# Fitting a Helical Minibinder to Holo-[acyl-carrier-protein] Synthase

A surface made of β-strands poses a problem of mixed chemistry. Nonpolar side chains, which gain from burial, lie beside polar side chains and backbone groups, which must give up water to be covered. The site considered here, on holo-[acyl-carrier-protein] synthase from Bacilli, is largely of this kind, and the binder is a three-helix protein of 92 residues.

Target sequence: MVAGIGIDLIDLDHMASVCQKQPRIFEKILTEKEIEVYERYGEKRKLEFLAGRYAVKEAFSKAMGTGIGKTVTFKSISVLTNNKGQPVVVKSPYEGNVFVSISHSQKMAVAQVVLEKIK

Starting binder sequence: GLSPKEQAKLEKKIEKALDKLFADAREFSKSEPLTKGNIPPYIKRAKKIQKALEHLAKLLKKDEYKKKEHDNVKAMAKDQLATIKALEKQLQ

Predicted complex (target, then binder):
Amino acid sequence: MVAGIGIDLIDLDHMASVCQKQPRIFEKILTEKEIEVYERYGEKRKLEFLAGRYAVKEAFSKAMGTGIGKTVTFKSISVLTNNKGQPVVVKSPYEGNVFVSISHSQKMAVAQVVLEKIK
Amino acid sequence: GLSPKEQAKLEKKIEKALDKLFADAREFSKSEPLTKGNIPPYIKRAKKIQKALEHLAKLLKKDEYKKKEHDNVKAMAKDQLATIKALEKQLQ
């Protein structure tokens, strides 16, 4: 049973501007395991990874109906990749199934989240 | 392949389709979350997103430099359609 849908888009130039003003913003957005992956990338890939994870977490919070705040925080959600290179939510405050998709262009990241009740 | 003029025209259409998707996503975010009592209007808004994704995918298909983006957006549109169908069953 579908419990919620979220979608979010982020402009990569805007994310780059935010990072320039707040060089440590990635520490507020990414979990420790996500930071381990992020730090291995070059600068262009770091920006794409950060924007994609931000978009997923925003889309998740919208699917929950709460937005980012007390119940859903950036750190409460962790998104890693499986063996096929697909994004997978490995930690979240939602107890049901979470499905995510991410697409990037040179200008935008798009994320889609679907929440599904198990029962 | 496309001429430079044709490529520039296509890229402008893709930008407009992205702007439309962004606007529909913002409108969806400002709406009420899914409840048992609001399934029909929620489906209506989700269909706007699905249609915007399909339109973007059709334009990306025409751009030989956007194959990966096309495949990803088409998969998103397919997943959104499947979710809408699941919501329609919940209504019945």

Every structure and every effect on binding described here comes from computation rather than experiment. Each mutant makes one substitution in the best design so far and is compared with that design.

## The third helix and the end of the first

The first mutant changes L to M at position 87, in the binder's third helix, where leucine rests against the target's V2. The predicted interface is far less stable. No reliable bound arrangement emerges, so the methionine's contacts are unknown. A longer, more flexible chain may fit this spot poorly, and L87 stays.

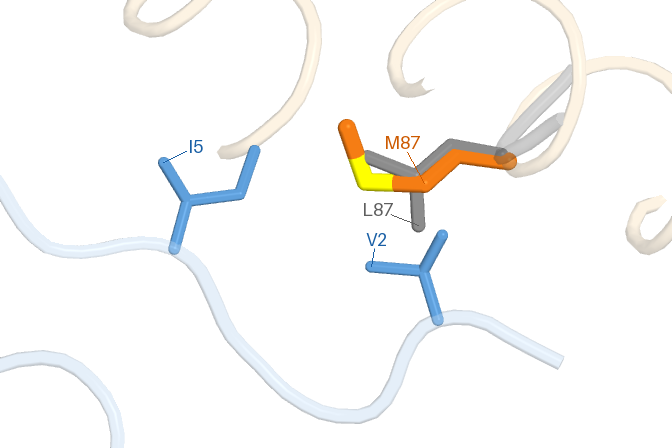
L to M at position 87, overlaid on the earlier design's pose, with the old side chain in gray, the new one in orange and target residues V2 and I5 in blue. Dashes in these pictures mark polar contacts in a single prediction; some don't hold up in repeat predictions, and the text doesn't count them.

In the same helix, D79 only grazes the target's S101 and Q112. Substitute D to L at position 79 and the binder is predicted to end up much stronger. Leucine lies against target F99, Q112 and V114, while binder A25 reaches target I7 and binder Q80 hydrogen-bonds to Q112. The likely explanation is that hydrocarbon suits this largely nonpolar patch better than a carboxylate, which is costly to strip of water. L79 is carried forward.

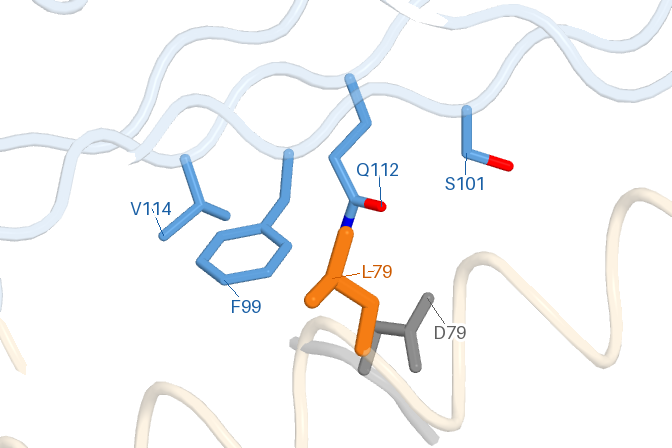
D to L at position 79, with target F99, S101, Q112 and V114.

The substitution F to A at position 28 removes a first-helix ring that touches the target's I5. This mutant probably binds better, according to the model. Alanine merely brushes target I7, but contacts shift elsewhere: binder L18 and F22 gain target S105, and F22 also gains V110, while binder L21, S29 and L34 each lose a contact. Removing the ring may let the helix settle more favorably. A28 joins L79 in the best design so far.

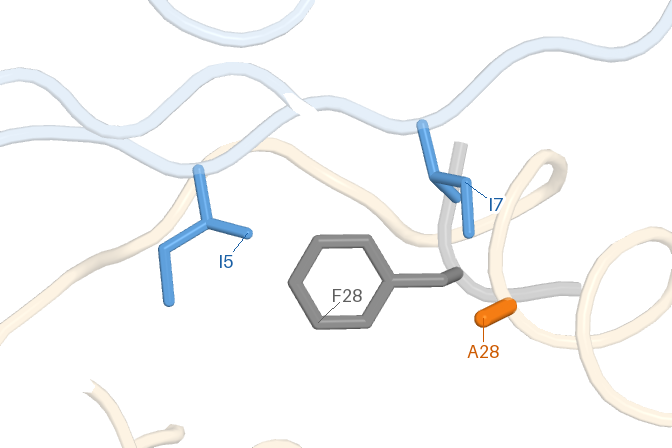
F to A at position 28, with target I5 and I7.

Binder L87 now touches both V2 and I5 of the target. With L to V at position 87, the modelled complex seems far more loosely bound. Valine keeps V2 but misses I5, and binder L34 loses target G4. Taken with the methionine result, this suggests that leucine's length and shape matter beyond its nonpolar character. Leucine is retained.

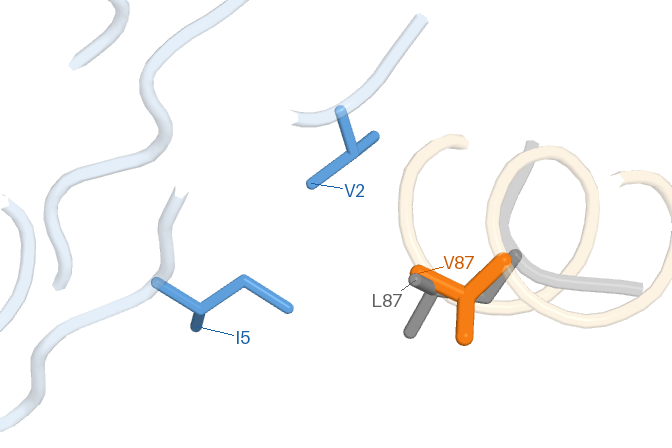
L to V at position 87, with target V2 and I5.

Near the end of the third helix, Q90 lies against the target's M1 and V2 and hydrogen-bonds to the V2 backbone. After Q to E at position 90, the computed interface is plausibly less stable. Glutamate preserves the hydrogen bond but loses the packing, perhaps because its charge favors a more water-exposed position. Q90 stays.

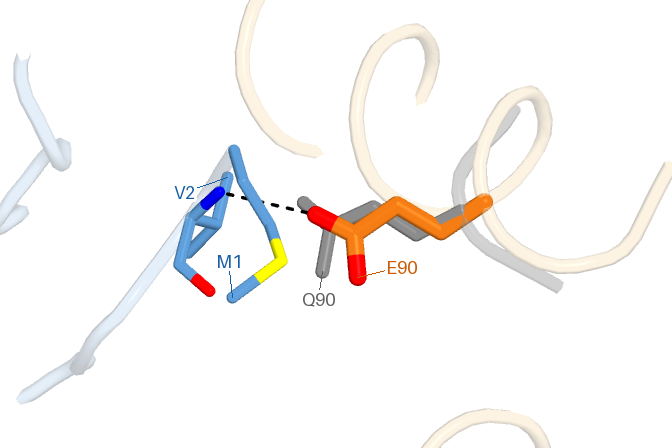
Q to E at position 90, with target M1 and V2.

Binder M76 covers the target's strand residues S101, I102, S103 and V110. Swap M to Y at position 76 and the expected binding is much like that of the best design so far. Tyrosine touches target S101 and Q112 and hydrogen-bonds to the latter, but binder L34 and L79 lose nonpolar contacts. The gains and losses may cancel, and methionine is kept.

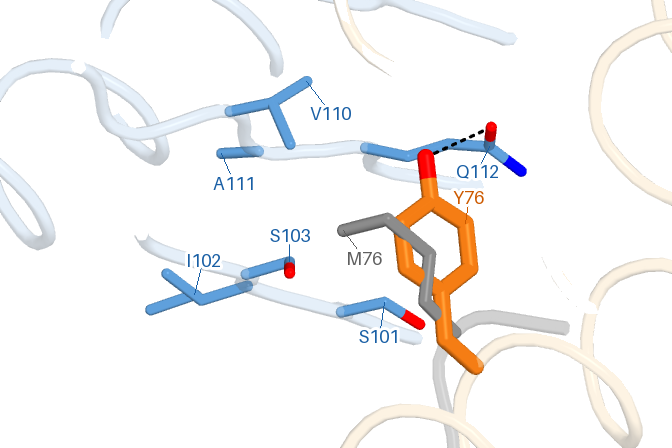
M to Y at position 76, with target S101, I102, S103, V110, A111 and Q112.

The substitution M to F at position 76 replaces the same methionine with a ring that lacks the hydroxyl. This mutant, too, is predicted to bind about equally. Phenylalanine meets target S101, S103 and Q112, while binder L34, L79 and T83 each give up a contact. The position appears to accept several large side chains, and M76 remains.

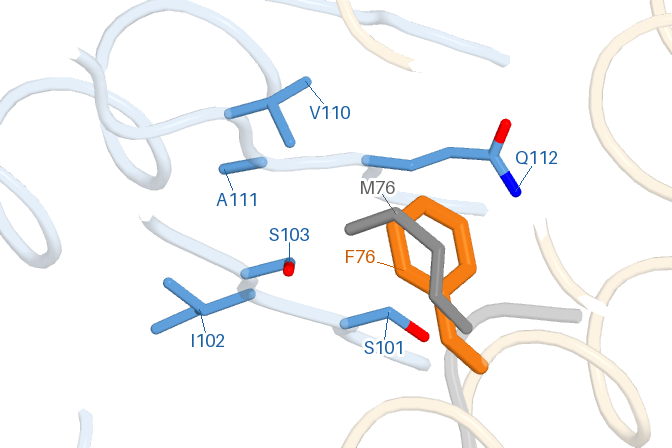
M to F at position 76, with target S101, I102, S103, V110, A111 and Q112.

## Polar residues around the rim

Early in the third helix, K68 places a positive charge near the target's positively charged R45. With K to Q at position 68, the complex seems just as tightly bound in the model. Glutamine removes the pairing of like charges but finds no lasting partner. Water may already screen the repulsion, and the substitution is not adopted.

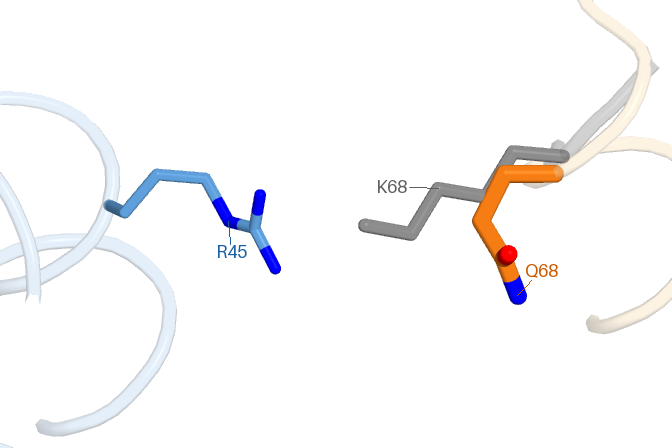
K to Q at position 68, with target R45.

The substitution Q to V at position 90 replaces the glutamine that touches target M1 and V2 and bonds to the V2 backbone. The resulting interface is predicted to be less stable. Valine makes no persistent contact, and binder L34 loses V2, although L79 gains target Q112. Both substitutions at position 90 point toward a need for a long, neutral, polar side chain, and glutamine is kept.

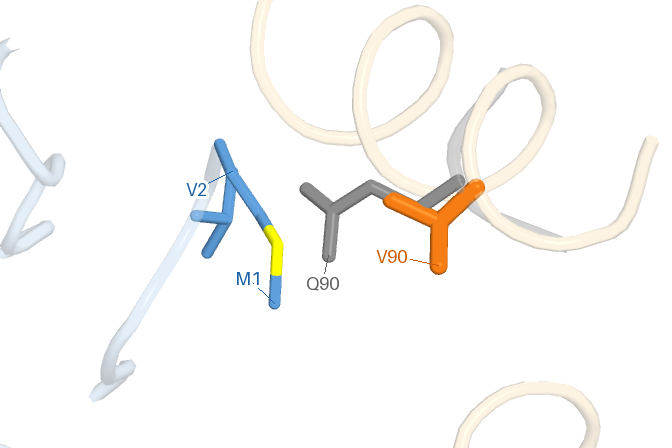
Q to V at position 90, with target M1 and V2.

In the first helix, E15 has no consistent contact with the target at this stage. Exchange E to D at position 15 and the computed binding ends up about the same. Aspartate has no regular partner either, so shortening the side chain while keeping its charge probably disturbs little. E15 stays.

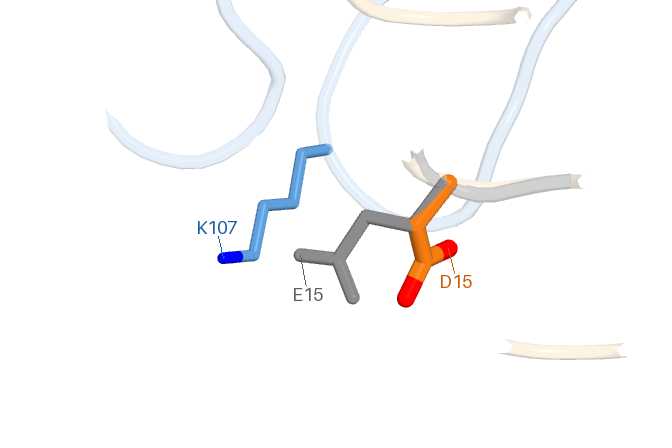
E to D at position 15, with target K107.

## The first helix and the adjoining loop

Binder F22 sits among the target's L9, S105, M108 and V110. The mutant with F to R at position 22 is predicted to bind far worse. Arginine retains only L9 and M108, and nearby contacts rearrange, with binder L18, A25 and S29 losing target S105, L9 and I7, respectively. Other contacts form, but they apparently cannot offset a charge placed in a mostly nonpolar patch. F22 is retained.

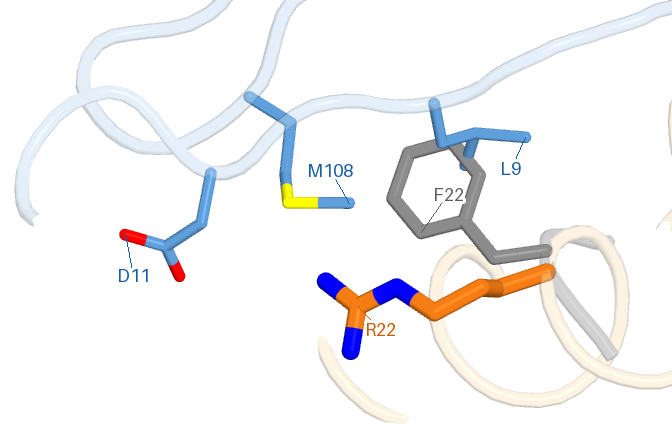
F to R at position 22, with the old binder overlaid on the new pose beside target L9, D11 and M108.

In the loop after the first helix, L34 touches target V2, G4 and I5. With L to I at position 34, the modelled complex seems much more loosely bound. Isoleucine trades V2 for target A3, with which it forms a backbone hydrogen bond, and binder L87 loses I5. Branching closer to the backbone may shift the loop and upset the packing it shares with L87, at a cost the new bond does not repay. L34 stays.

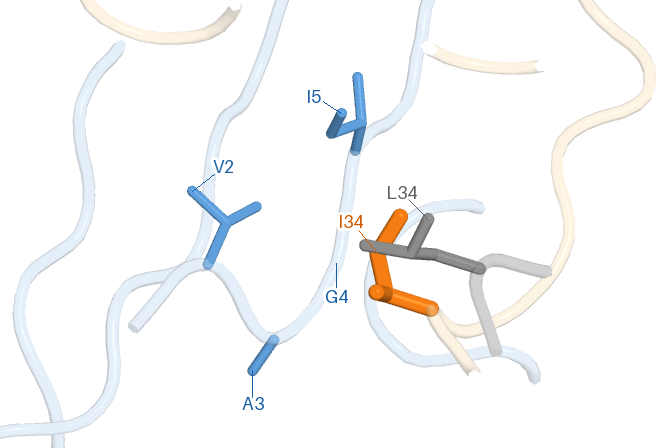
L to I at position 34, with target V2, A3, G4 and I5.

Binder L18 touches only the target's S105. After L to W at position 18, the predicted interface is plausibly more stable. Tryptophan spreads across target S103, H104 and S105, and binder N72 gains packing and a backbone hydrogen bond with S103. A flat, polarizable ring may suit this polar stretch better than an aliphatic chain. W18 is carried forward with A28 and L79.

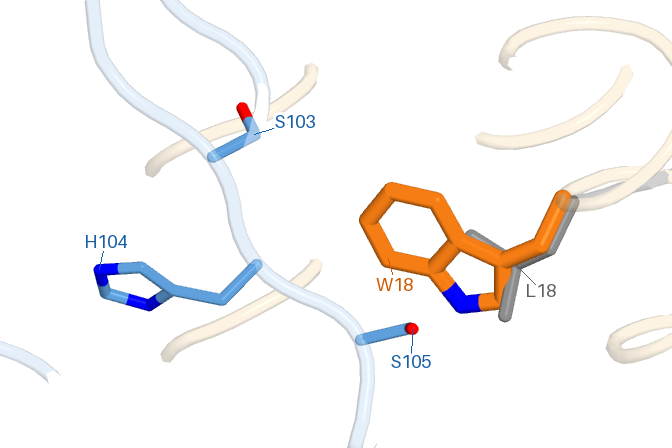
L to W at position 18, with target S103, H104 and S105.

Replace that ring over target S103 to S105, by W to Q at position 18, and the binder is expected to hold about as well as the best design so far. Glutamine touches only S105, and binder F22, N72 and M76 each lose an interaction. Leucine also touched only S105, so contacts alone do not explain the ranking. The amide may simply be more compatible with polar surroundings. W18 stays.

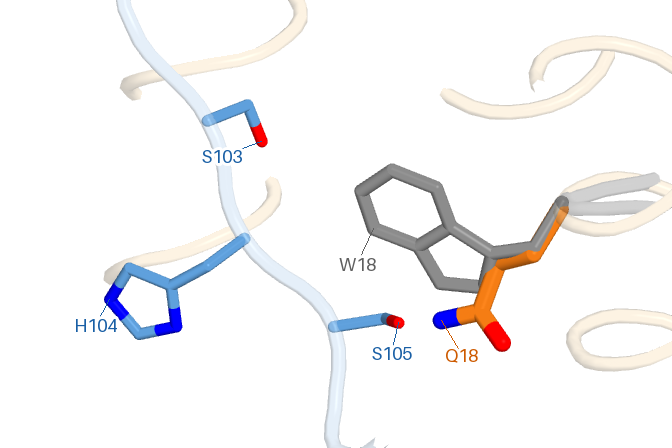
W to Q at position 18, with target S103, H104 and S105.

Binder A25 lies against the target's I7 and L9. The mutant with A to S at position 25 probably binds about equally, by computation. Serine keeps L9 and loses I7, and it seems small enough to be accommodated despite its hydroxyl. Alanine is kept.

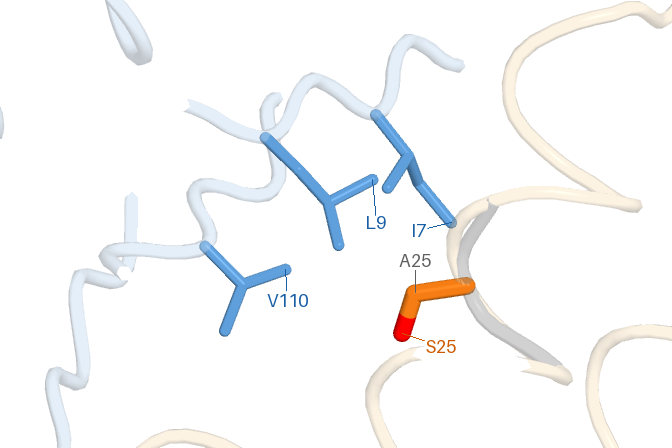
A to S at position 25, with target I7, L9 and V110.

The substitution W to F at position 18 shrinks the ring spanning target S103, H104 and S105. The predicted complex seems just as tightly bound. Phenylalanine keeps H104 and S105, which suggests that neither the indole nitrogen nor the reach to S103 is essential. W18 remains.

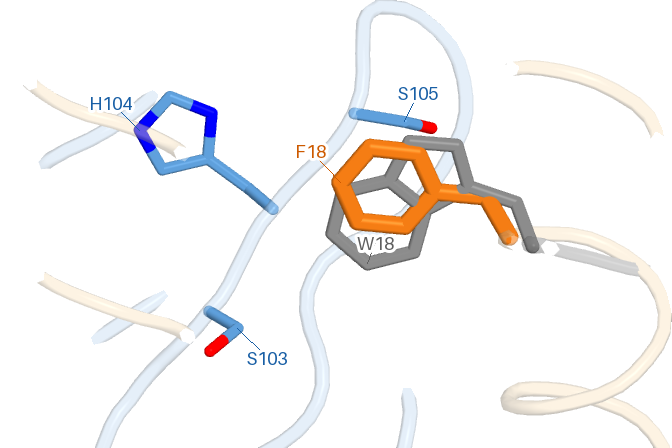
W to F at position 18, with target S103, H104 and S105.

Binder S29 touches target I7 and hydrogen-bonds through its backbone to target K62. After S to Y at position 29, the modelled interface is less stable. Tyrosine meets target D8 and K62 and bonds to the latter, and binder R26 gains target L9. However, the I7 contact disappears, and binder P33 leaves target G65. The bulky ring may displace the neighboring loop, and serine is retained.

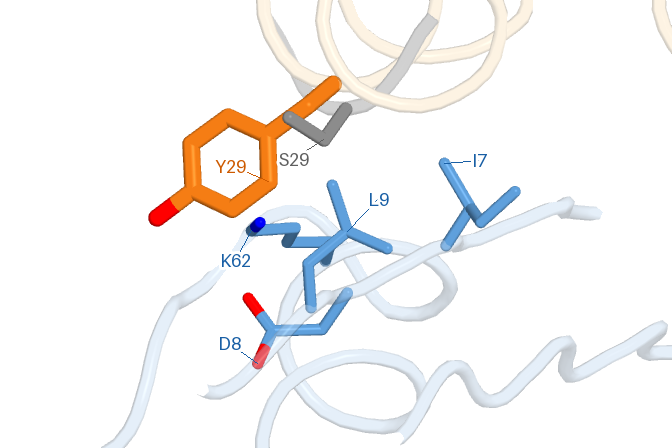
S to Y at position 29, with target I7, D8, L9 and K62.

## The interface as a whole

The best design overall combines D to L at position 79, F to A at position 28 and L to W at position 18. It is predicted to bind far better than the start, and its interface is modelled with confidence.

Final binder sequence: GLSPKEQAKLEKKIEKAWDKLFADAREASKSEPLTKGNIPPYIKRAKKIQKALEHLAKLLKKDEYKKKEHDNVKAMAKLQLATIKALEKQLQ

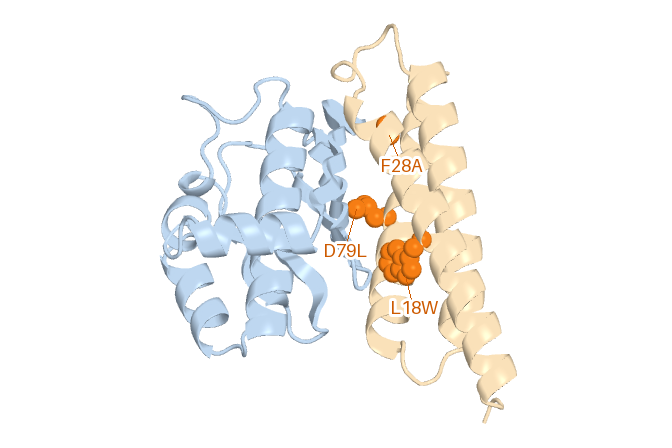
The whole final complex, with the target in pale blue, the binder in pale orange and the side chains that differ from the start as orange spheres.

The predictions favor a binder that covers the target's nonpolar strand residues with closely fitting hydrophobic side chains. Binder L79 lies on target F99, V100 and V114, binder F22 on target L9, M108 and V110, and binder L34 and L87 together on target V2 and I5. At the edge, they favor a neutral glutamine at binder position 90, which both packs and bonds to the target backbone.

Small side chains are preferred to aromatic ones at binder positions 28 and 29. At position 18, tryptophan is favored over leucine, with phenylalanine and glutamine doing about as well as tryptophan. Positions 15, 25, 68 and 76 tolerate the alternatives tried, although binder E15 does form a salt bridge with target K107 in the final model.

The predictions argue against aspartate at binder position 79, arginine at 22, and glutamate or valine at 90. They also caution against treating hydrophobic residues as interchangeable: isoleucine at 34 and methionine or valine at 87 all look conservative, yet each carries a large predicted cost.